Sequence variants of a minibinder against Plasmid stabilization system protein

The target is Plasmid stabilization system protein from Gammaproteobacteria.

Target sequence: MNYEFHPAAEAEFLESVGFYDSRVRGLGAAFIAEFERTIELIAQSPGQRPLECAPDIRRAPMHRFPFSLLYRERRAVIQILAVAHDRRRPQYWLGRV

Starting binder sequence: SERVRRLREEFHREVRTLPPDEQRFLRGLYRHNMAGAAEFGGEEEDEPSAEALEFLLGAVAHLERQLRAAAQ

This is the structural model for those sequences.
């Protein structure tokens, strides 16, 4: 199953990759790998995780890093709405729907 | 397990040789990997899994190389 970013989520993703790589060379690549692993898990069962926000927004945590992906499935495409640090305000991404 | 214990001891031994900011950063990741185990369907434990510890030690190794290169 394919995925796409909301533009704001893509910006968050790239900013996070840069942050971790700036702290420790190689951690940016690890962040990317964990993001991709999380996408694969979502794609295997897009409706498995509990709803974060009705009717169709769900949250999947990333391993290793304090981030979660906020997403919904539309027409067999996973839309990533946020790459959210765990300490961000709940539902700050609601304006992206 | 003995593998988890060995990896944990190695992590803490290596981290305490680093400058304070780097210690805080790595210990923060360590703490996250303890708490995150429950969210991924694993059992709540007092310490990270062996796989998480290998990730953490990889980060330490990268940082040590970075600091060594900067000192030369």
């Amino acid at each position: 199953m394919n995925y796409e970013f909301h533009p704001a989520a893509e910006a968050e993703f790239l900013e996070s990759v840069g942050f971790y790589d700036s702290r420790v060379r190689g951690l940016g690549a690890a962040f990317i790998a964990e993001f991709e692993r999380t996408i694969e898990l979502i794609a295997q069962s897009p409706g498995q995780r509990p709803l974060e926000c009705a009717p169709d927004i769900r949250r999947a945590p990333m391993h290793r890093f304090p981030f979660s992906l906020l997403y919904r499935e539309r027409r067999a495409v996973i839309q990533i709405l946020a790459v959210a640090h765990d300490r961000r305000r709940p539902q700050y991404w609601l304006g992206r729907v | 397990s003995e593998r988890v214990r060995r990896l944990r001891e190695e992590f803490h031994r290596e981290v305490r040789t680093l400058p304070p900011d780097e210690q805080r950063f790595l210990r923060g990741l360590y703490r996250h990997n303890m708490a995150g185990a429950a969210e991924f369907g694993g059992e709540e434990e007092d310490e990270p899994s062996a796989e998480a510890l290998e990730f953490l030690l990889g980060a330490v190794a990268h940082l040590e190389r970075q600091l060594r290169a900067a000192a030369q």

All structures, and the effects of all mutations, are computed predictions rather than measurements.

How would you characterise the predicted impact of G to Y at binder position 36 on the bound state?

Result: The modelled bound state is destabilised relative to the parent, meaning the best design so far. In helix 2, the binder's G36 has no steady target contact, whereas Y36 lies against target M62 and H63. Some contacts form elsewhere, but binder N33 loses a hydrogen bond to target R64, and binder F25 and F40 leave target V24 and H63, respectively. These losses may outweigh the new packing, and the starting design remains the parent.

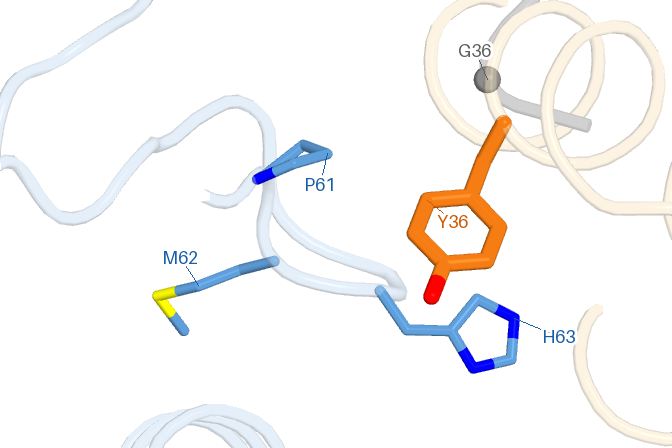
G to Y at position 36 beside target P61, M62 and H63, with the old side chain gray, the new one orange and target residues blue. Each close-up shows one of several predicted models, with close polar atoms joined by dashes; some don't hold up in repeat predictions, and the text doesn't count them.

Is E to D at position 22 predicted to make this a better binder?

Result: No, it is about the same. The shorter D22 in binder helix 2 forms a salt bridge with target R23 that E22 lacks, and the backbone of binder D21 hydrogen bonds to the same arginine. The added contacts bring no clear benefit, and the parent stays.

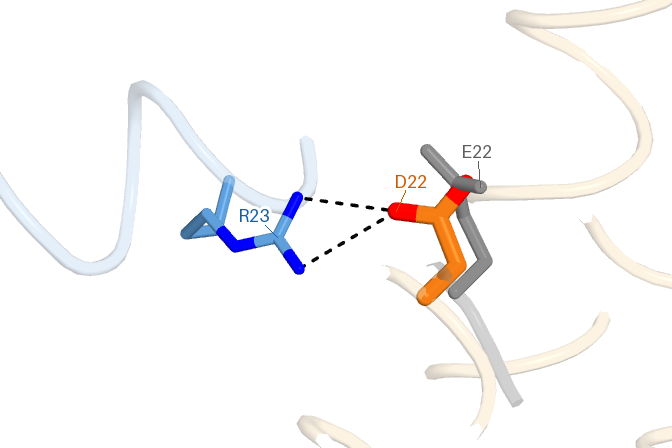
E to D at position 22, with target R23.

Taken together, do F to P at position 25, N to F at position 33 and F to L at position 40 disrupt or promote predicted association, or neither?

Result: Predicted association is severely disrupted, with no reliable placement of the binder. In the parent, binder F25 nestles among target F19, Y20, R23, V24 and L27, binder N33 hydrogen bonds to target R64, and binder F40 covers target P61, M62 and H63. Proline can also distort a helix, but no single mutation can be blamed.

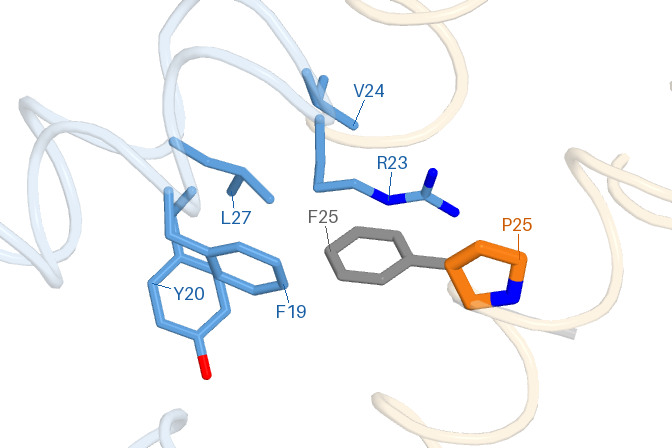
F to P at position 25, laid onto the parent's pose, with target F19, Y20, R23, V24 and L27.

What happens to predicted binding if we go with F to S at position 55?

Result: Predicted binding gets much weaker, and the bound arrangement is uncertain. The parent's F55, in helix 3, rests against target L27, R64 and F65. A small, polar serine probably cannot replace the broad nonpolar surface of that ring.

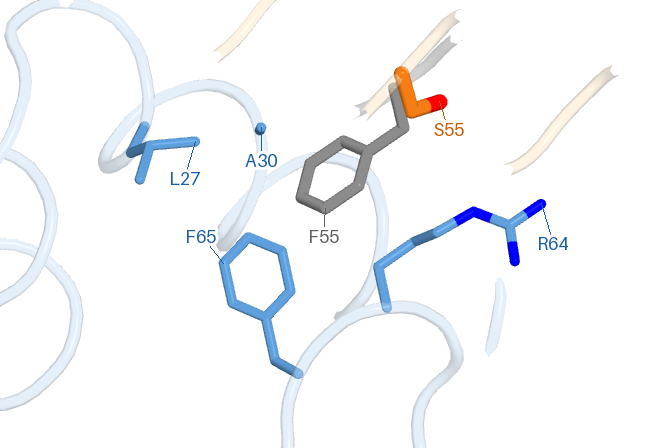
F to S at position 55, laid onto the parent's pose, with target L27, A30, R64 and F65.

Evaluate H to W at position 62: is the prediction a better binder, a worse binder, or an equivalent one?

Result: A far worse binder is predicted, with no dependable pose. The parent's H62, in helix 3, only grazes target V24 and R25. The bulky tryptophan may fit poorly beside this loop and its positively charged arginine.

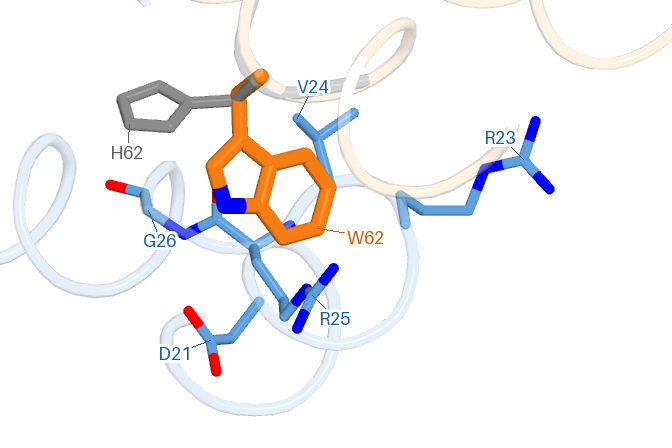
H to W at position 62, laid onto the parent's pose, near target R23, V24 and R25.

Does the variant with A to M at position 52, A to I at position 59 and Q to R at position 66 retain, exceed, or fall short of the parent's predicted binding?

Result: It falls far short and cannot be placed with confidence. Along the parent's helix 3, A52 brushes target R64, A59 brushes target V24 and L27, and Q66 hydrogen bonds to the backbone of target R25. Crowding where the alanines sit, or repulsion between the new arginine and target R25, could each contribute.

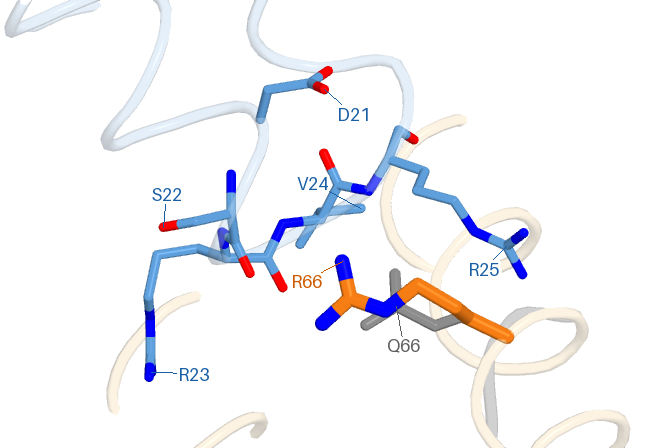
Q to R at position 66, laid onto the parent's pose, near target R23, V24 and R25.

How would you characterise the predicted impact of F to W at position 40 on the bound state?

Result: The modelled bound state is essentially unaltered. Binder F40 contacts target P61, M62 and H63. W40 gives up target M62, reaches target L41, R49 and A60, and hydrogen bonds to the backbone of target P61. The site seems to accept either ring, and the parent keeps phenylalanine.

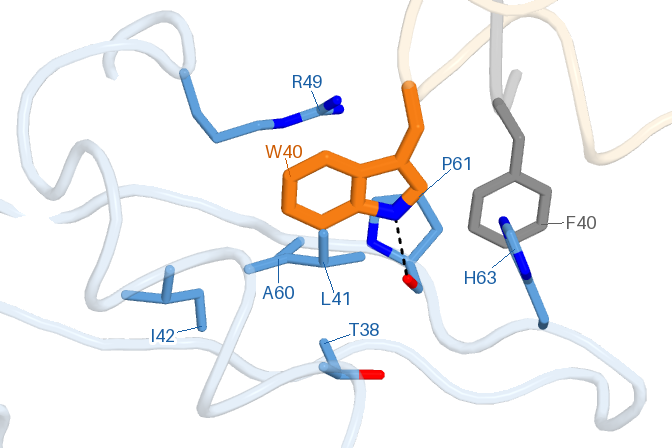
F to W at position 40, with target L41, R49, A60, P61 and H63.

Are F to Y at position 25, F to Y at position 55 and A to L at position 59 together predicted to make a better binder?

Result: No, a far worse one, with no trustworthy pose. The parent's F25 and F55 both lean on target L27, which binder A59 also lightly touches. Added hydroxyls or a larger leucine might upset this nonpolar cluster, although their effects cannot be separated.

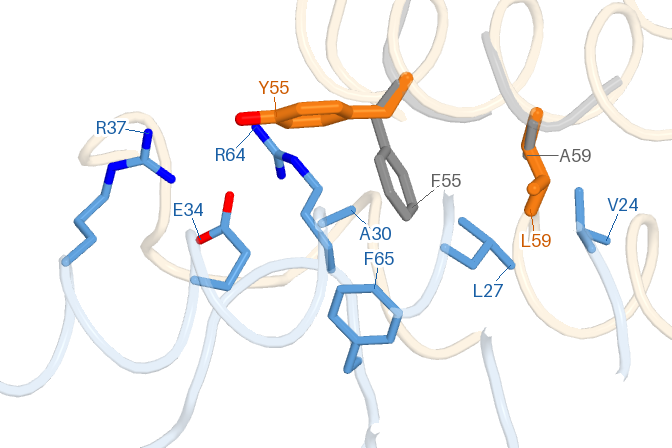
F to Y at position 55 and A to L at position 59, laid onto the parent's pose, near target V24, L27, R64 and F65.

Does A to L at position 52 disrupt or promote predicted association, or neither?

Result: Predicted association is severely disrupted, leaving the binder's placement unresolved. The parent's A52 makes only glancing contact with target R64. A larger hydrophobic group may be a poor neighbour for that charged side chain.

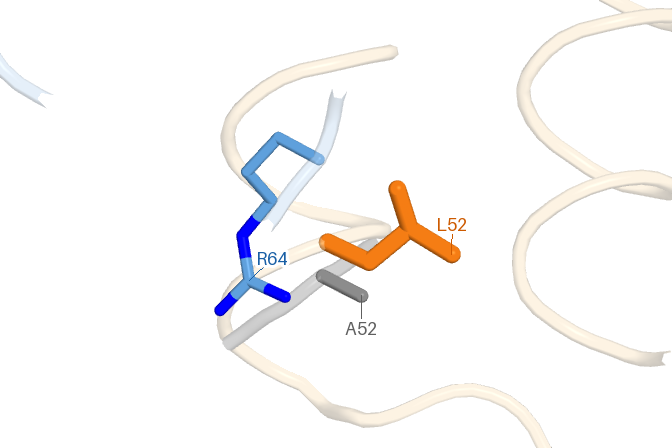
A to L at position 52, laid onto the parent's pose, with target R64.

What happens to predicted binding if we go with E to W at position 51?

Result: Predicted binding gets weaker, and the pose is uncertain. The parent's E51, in helix 3, hardly meets target R64, so direct contact explains little. Losing a negative charge near that arginine may matter, as may the added bulk.

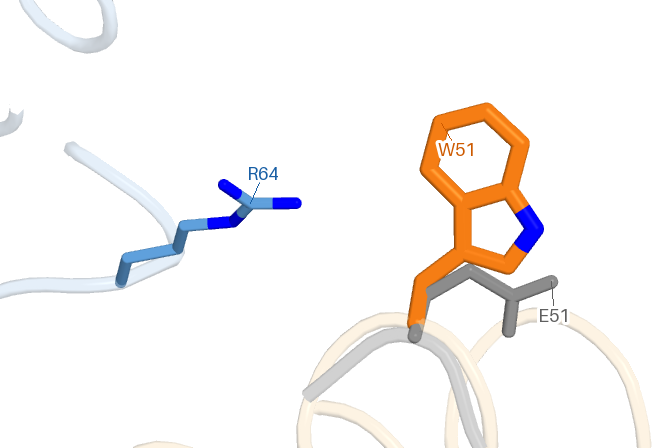
E to W at position 51, with target R64.

Evaluate Q to G at position 66: is the prediction a better binder, a worse binder, or an equivalent one?

Result: A far worse binder is predicted, without a reliable bound arrangement. The parent's Q66 lies against target R25 and hydrogen bonds to its backbone. Glycine has no side chain to do either, and its flexibility may also loosen helix 3.

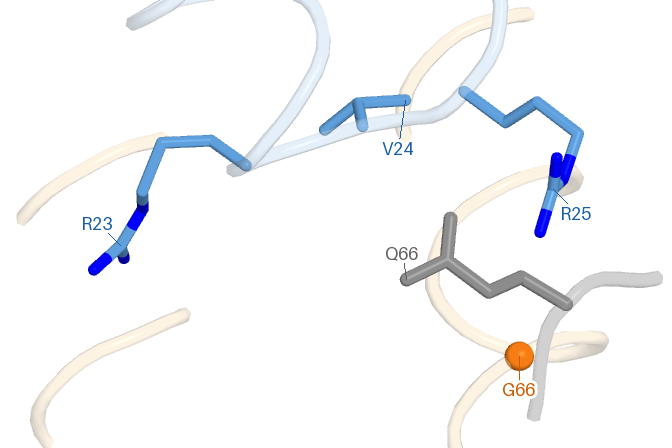
Q to G at position 66, with target R23, V24 and R25.

Does the variant with H to E at position 62 retain, exceed, or fall short of the parent's predicted binding?

Result: It far exceeds it and becomes the new parent. Where binder H62 only skims target V24 and R25, E62 settles against both and forms a salt bridge with R25. This charge pairing appears to outweigh losses elsewhere: binder F25 leaves target V24, binder F40 leaves target P61, and binder E39 loses its salt bridge with target R59.

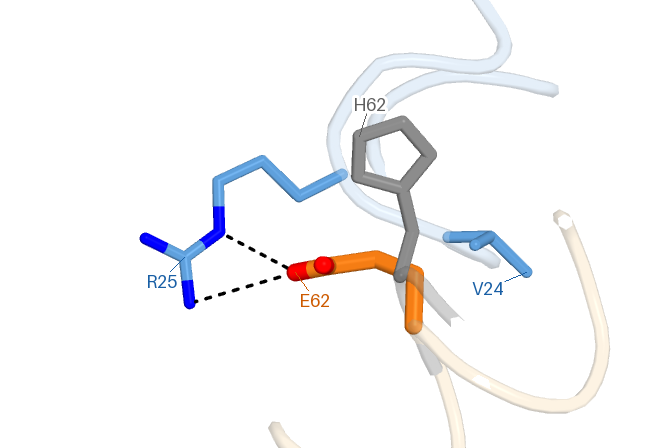
H to E at position 62, with target V24 and R25.

How would you characterise the combined predicted impact of E to D at position 22, G to Y at position 36 and A to D at position 52 on the bound state?

Result: The modelled bound state is stabilised, and all three mutations pass into the new parent. Each replaces a residue with little or no target contact. Binder D22 forms a salt bridge with target R23, and binder Y36 covers target P61, M62 and H63. Binder D52 touches and hydrogen bonds to target H63 while pairing with the charge of target R64.

Elsewhere, binder H32 gains a hydrogen bond to the backbone of target M62 and binder E39 a salt bridge with target R49, while binder N33 loses a hydrogen bond to target R64. On the starting design, D22 alone is neutral and Y36 alone is unfavorable, so D52 is a plausible contributor, but this variant does not isolate it.

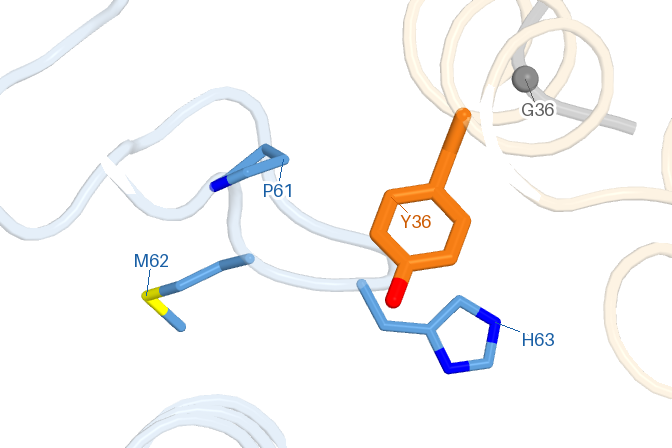
G to Y at position 36, with target P61, M62 and H63.

Are D to Q at position 52, F to D at position 55 and Q to V at position 66 together predicted to make a better binder?

Result: No, a far worse one. Binder Q52 still holds target H63 but loses the salt bridge with target R64. Binder D55 makes its own bridge to R64, yet gives up the ring's contacts with target L27, A30 and F65. Binder V66 loses the hydrogen bond to the backbone of target R25, and binder N33 lets go of target R64. The replacement salt bridge apparently cannot offset these combined losses.

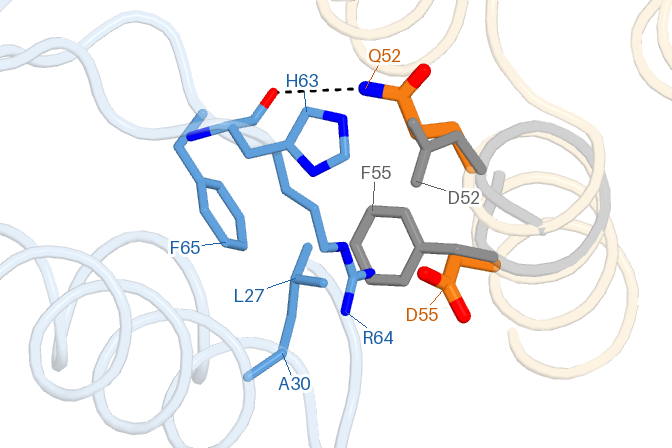
F to D at position 55 and D to Q at position 52, with target L27, A30, H63, R64 and F65.

Does L to I at position 29 disrupt or promote predicted association, or neither?

Result: Predicted association is disrupted. The parent's L29, in helix 2, lightly touches target Y20, R64, F65 and P66, whereas I29 grazes only R64. Isoleucine branches closer to the backbone and may fill this space less well, despite having the same size.

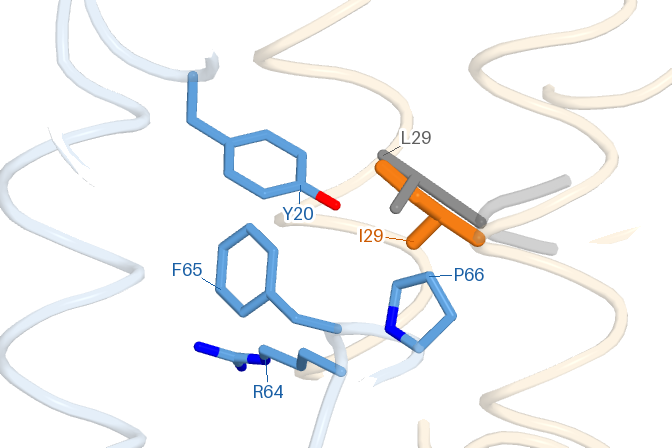
L to I at position 29, with target Y20, R64, F65 and P66.

What happens to predicted binding if we go with F to D at position 25?

Result: Predicted binding gets much weaker. The parent's F25 sits among target F19, Y20, R23 and L27, while D25 finds no lasting partner. Hydrogen bonds from binder D21 to target R23 and from binder Q66 to target R25 also disappear. A short, charged side chain seems ill suited to this largely nonpolar patch.

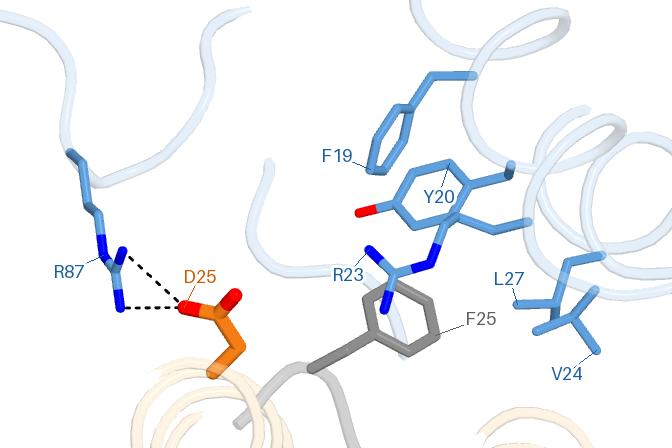
F to D at position 25, with target F19, Y20, R23, V24 and L27.

Evaluate D to K at position 52: is the prediction a better binder, a worse binder, or an equivalent one?

Result: A far worse binder is predicted. Binder K52 still hydrogen bonds to target H63 but loses the packing there and the salt bridge with target R64. Binder E51 pairs with R64 instead, and binder E39 parts from target R49. Reversing the charge beside R64 is a likely cause.

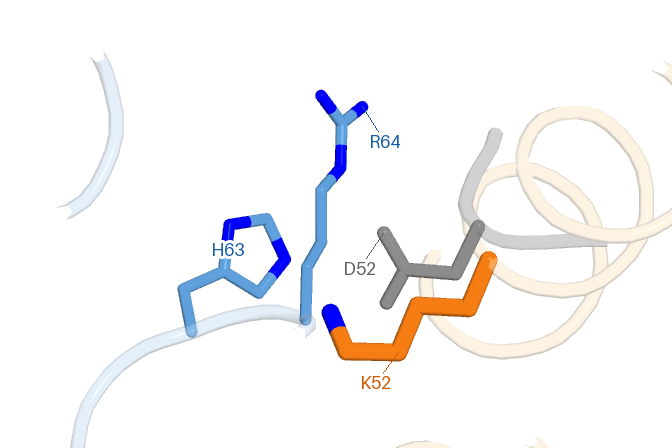
D to K at position 52, with target H63 and R64.

Does the variant with D to L at position 52 retain, exceed, or fall short of the parent's predicted binding?

Result: It falls far short. Binder L52 merely brushes target R64, with neither aspartate's salt bridge to it nor the hydrogen bond to target H63. The two side chains have a similar branched shape, which suggests that the carboxylate is what counts.

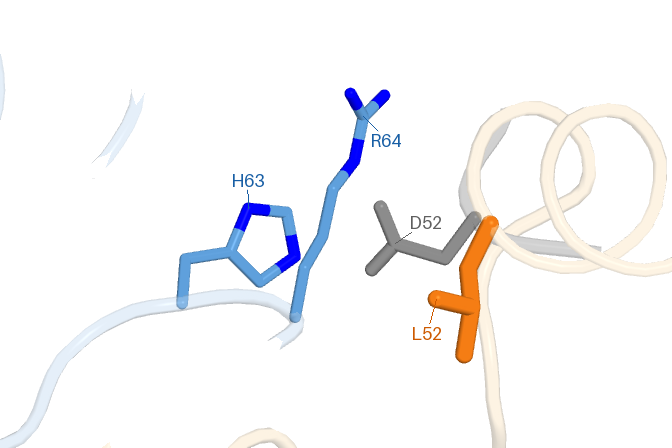
D to L at position 52, with target H63 and R64.

How would you characterise the predicted impact of N to R at position 33 on the bound state?

Result: The modelled bound state is destabilised. Binder N33 rests on target R64 and hydrogen bonds to its backbone, whereas R33 only grazes target H63. Binder D52 also loses its packing against H63, although binder E39 gains contacts with target R59 and P61. Arginine is probably too long for the backbone bond and may be repelled by target R64.

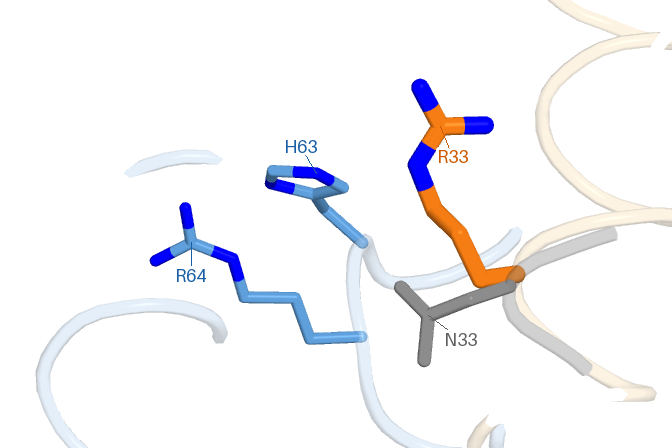
N to R at position 33, with target H63 and R64.

The best design overall carries E to D at position 22, G to Y at position 36, A to D at position 52 and H to E at position 62. It is predicted to bind far better than the start, with a confidently modelled interface.

Final binder sequence: SERVRRLREEFHREVRTLPPDDQRFLRGLYRHNMAYAAEFGGEEEDEPSAEDLEFLLGAVAELERQLRAAAQ

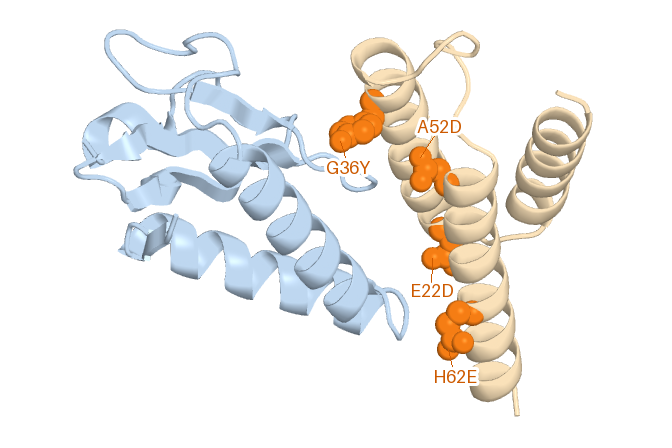
The whole final complex, with the target pale blue, the binder pale orange and side chains that differ from the start as orange spheres.

Against this target, the predictions favor a nonpolar centre flanked by acidic side chains. In the centre, binder F25 meets target F19, Y20, R23 and L27, and binder F55 meets target L27, A30, R64 and F65, with leucine preferred over isoleucine at binder position 29. The best supported acids are binder E62, facing target R25, and binder D52, facing target H63 and R64.

The predictions also favor keeping the binder's amides N33 and Q66, which hydrogen bond to the target backbone at R64 and R25. Binder H32 bonds to the backbone at target M62 and F65, but is never varied. There is latitude for E or D at binder position 22 and F or W at position 40, while binder Y36 has no demonstrated benefit of its own.

The binder changes that the predictions disfavor include small polar residues at positions 25 and 55, leucine or lysine at 52, tryptophan at 51 or 62, arginine at 33 and glycine at 66.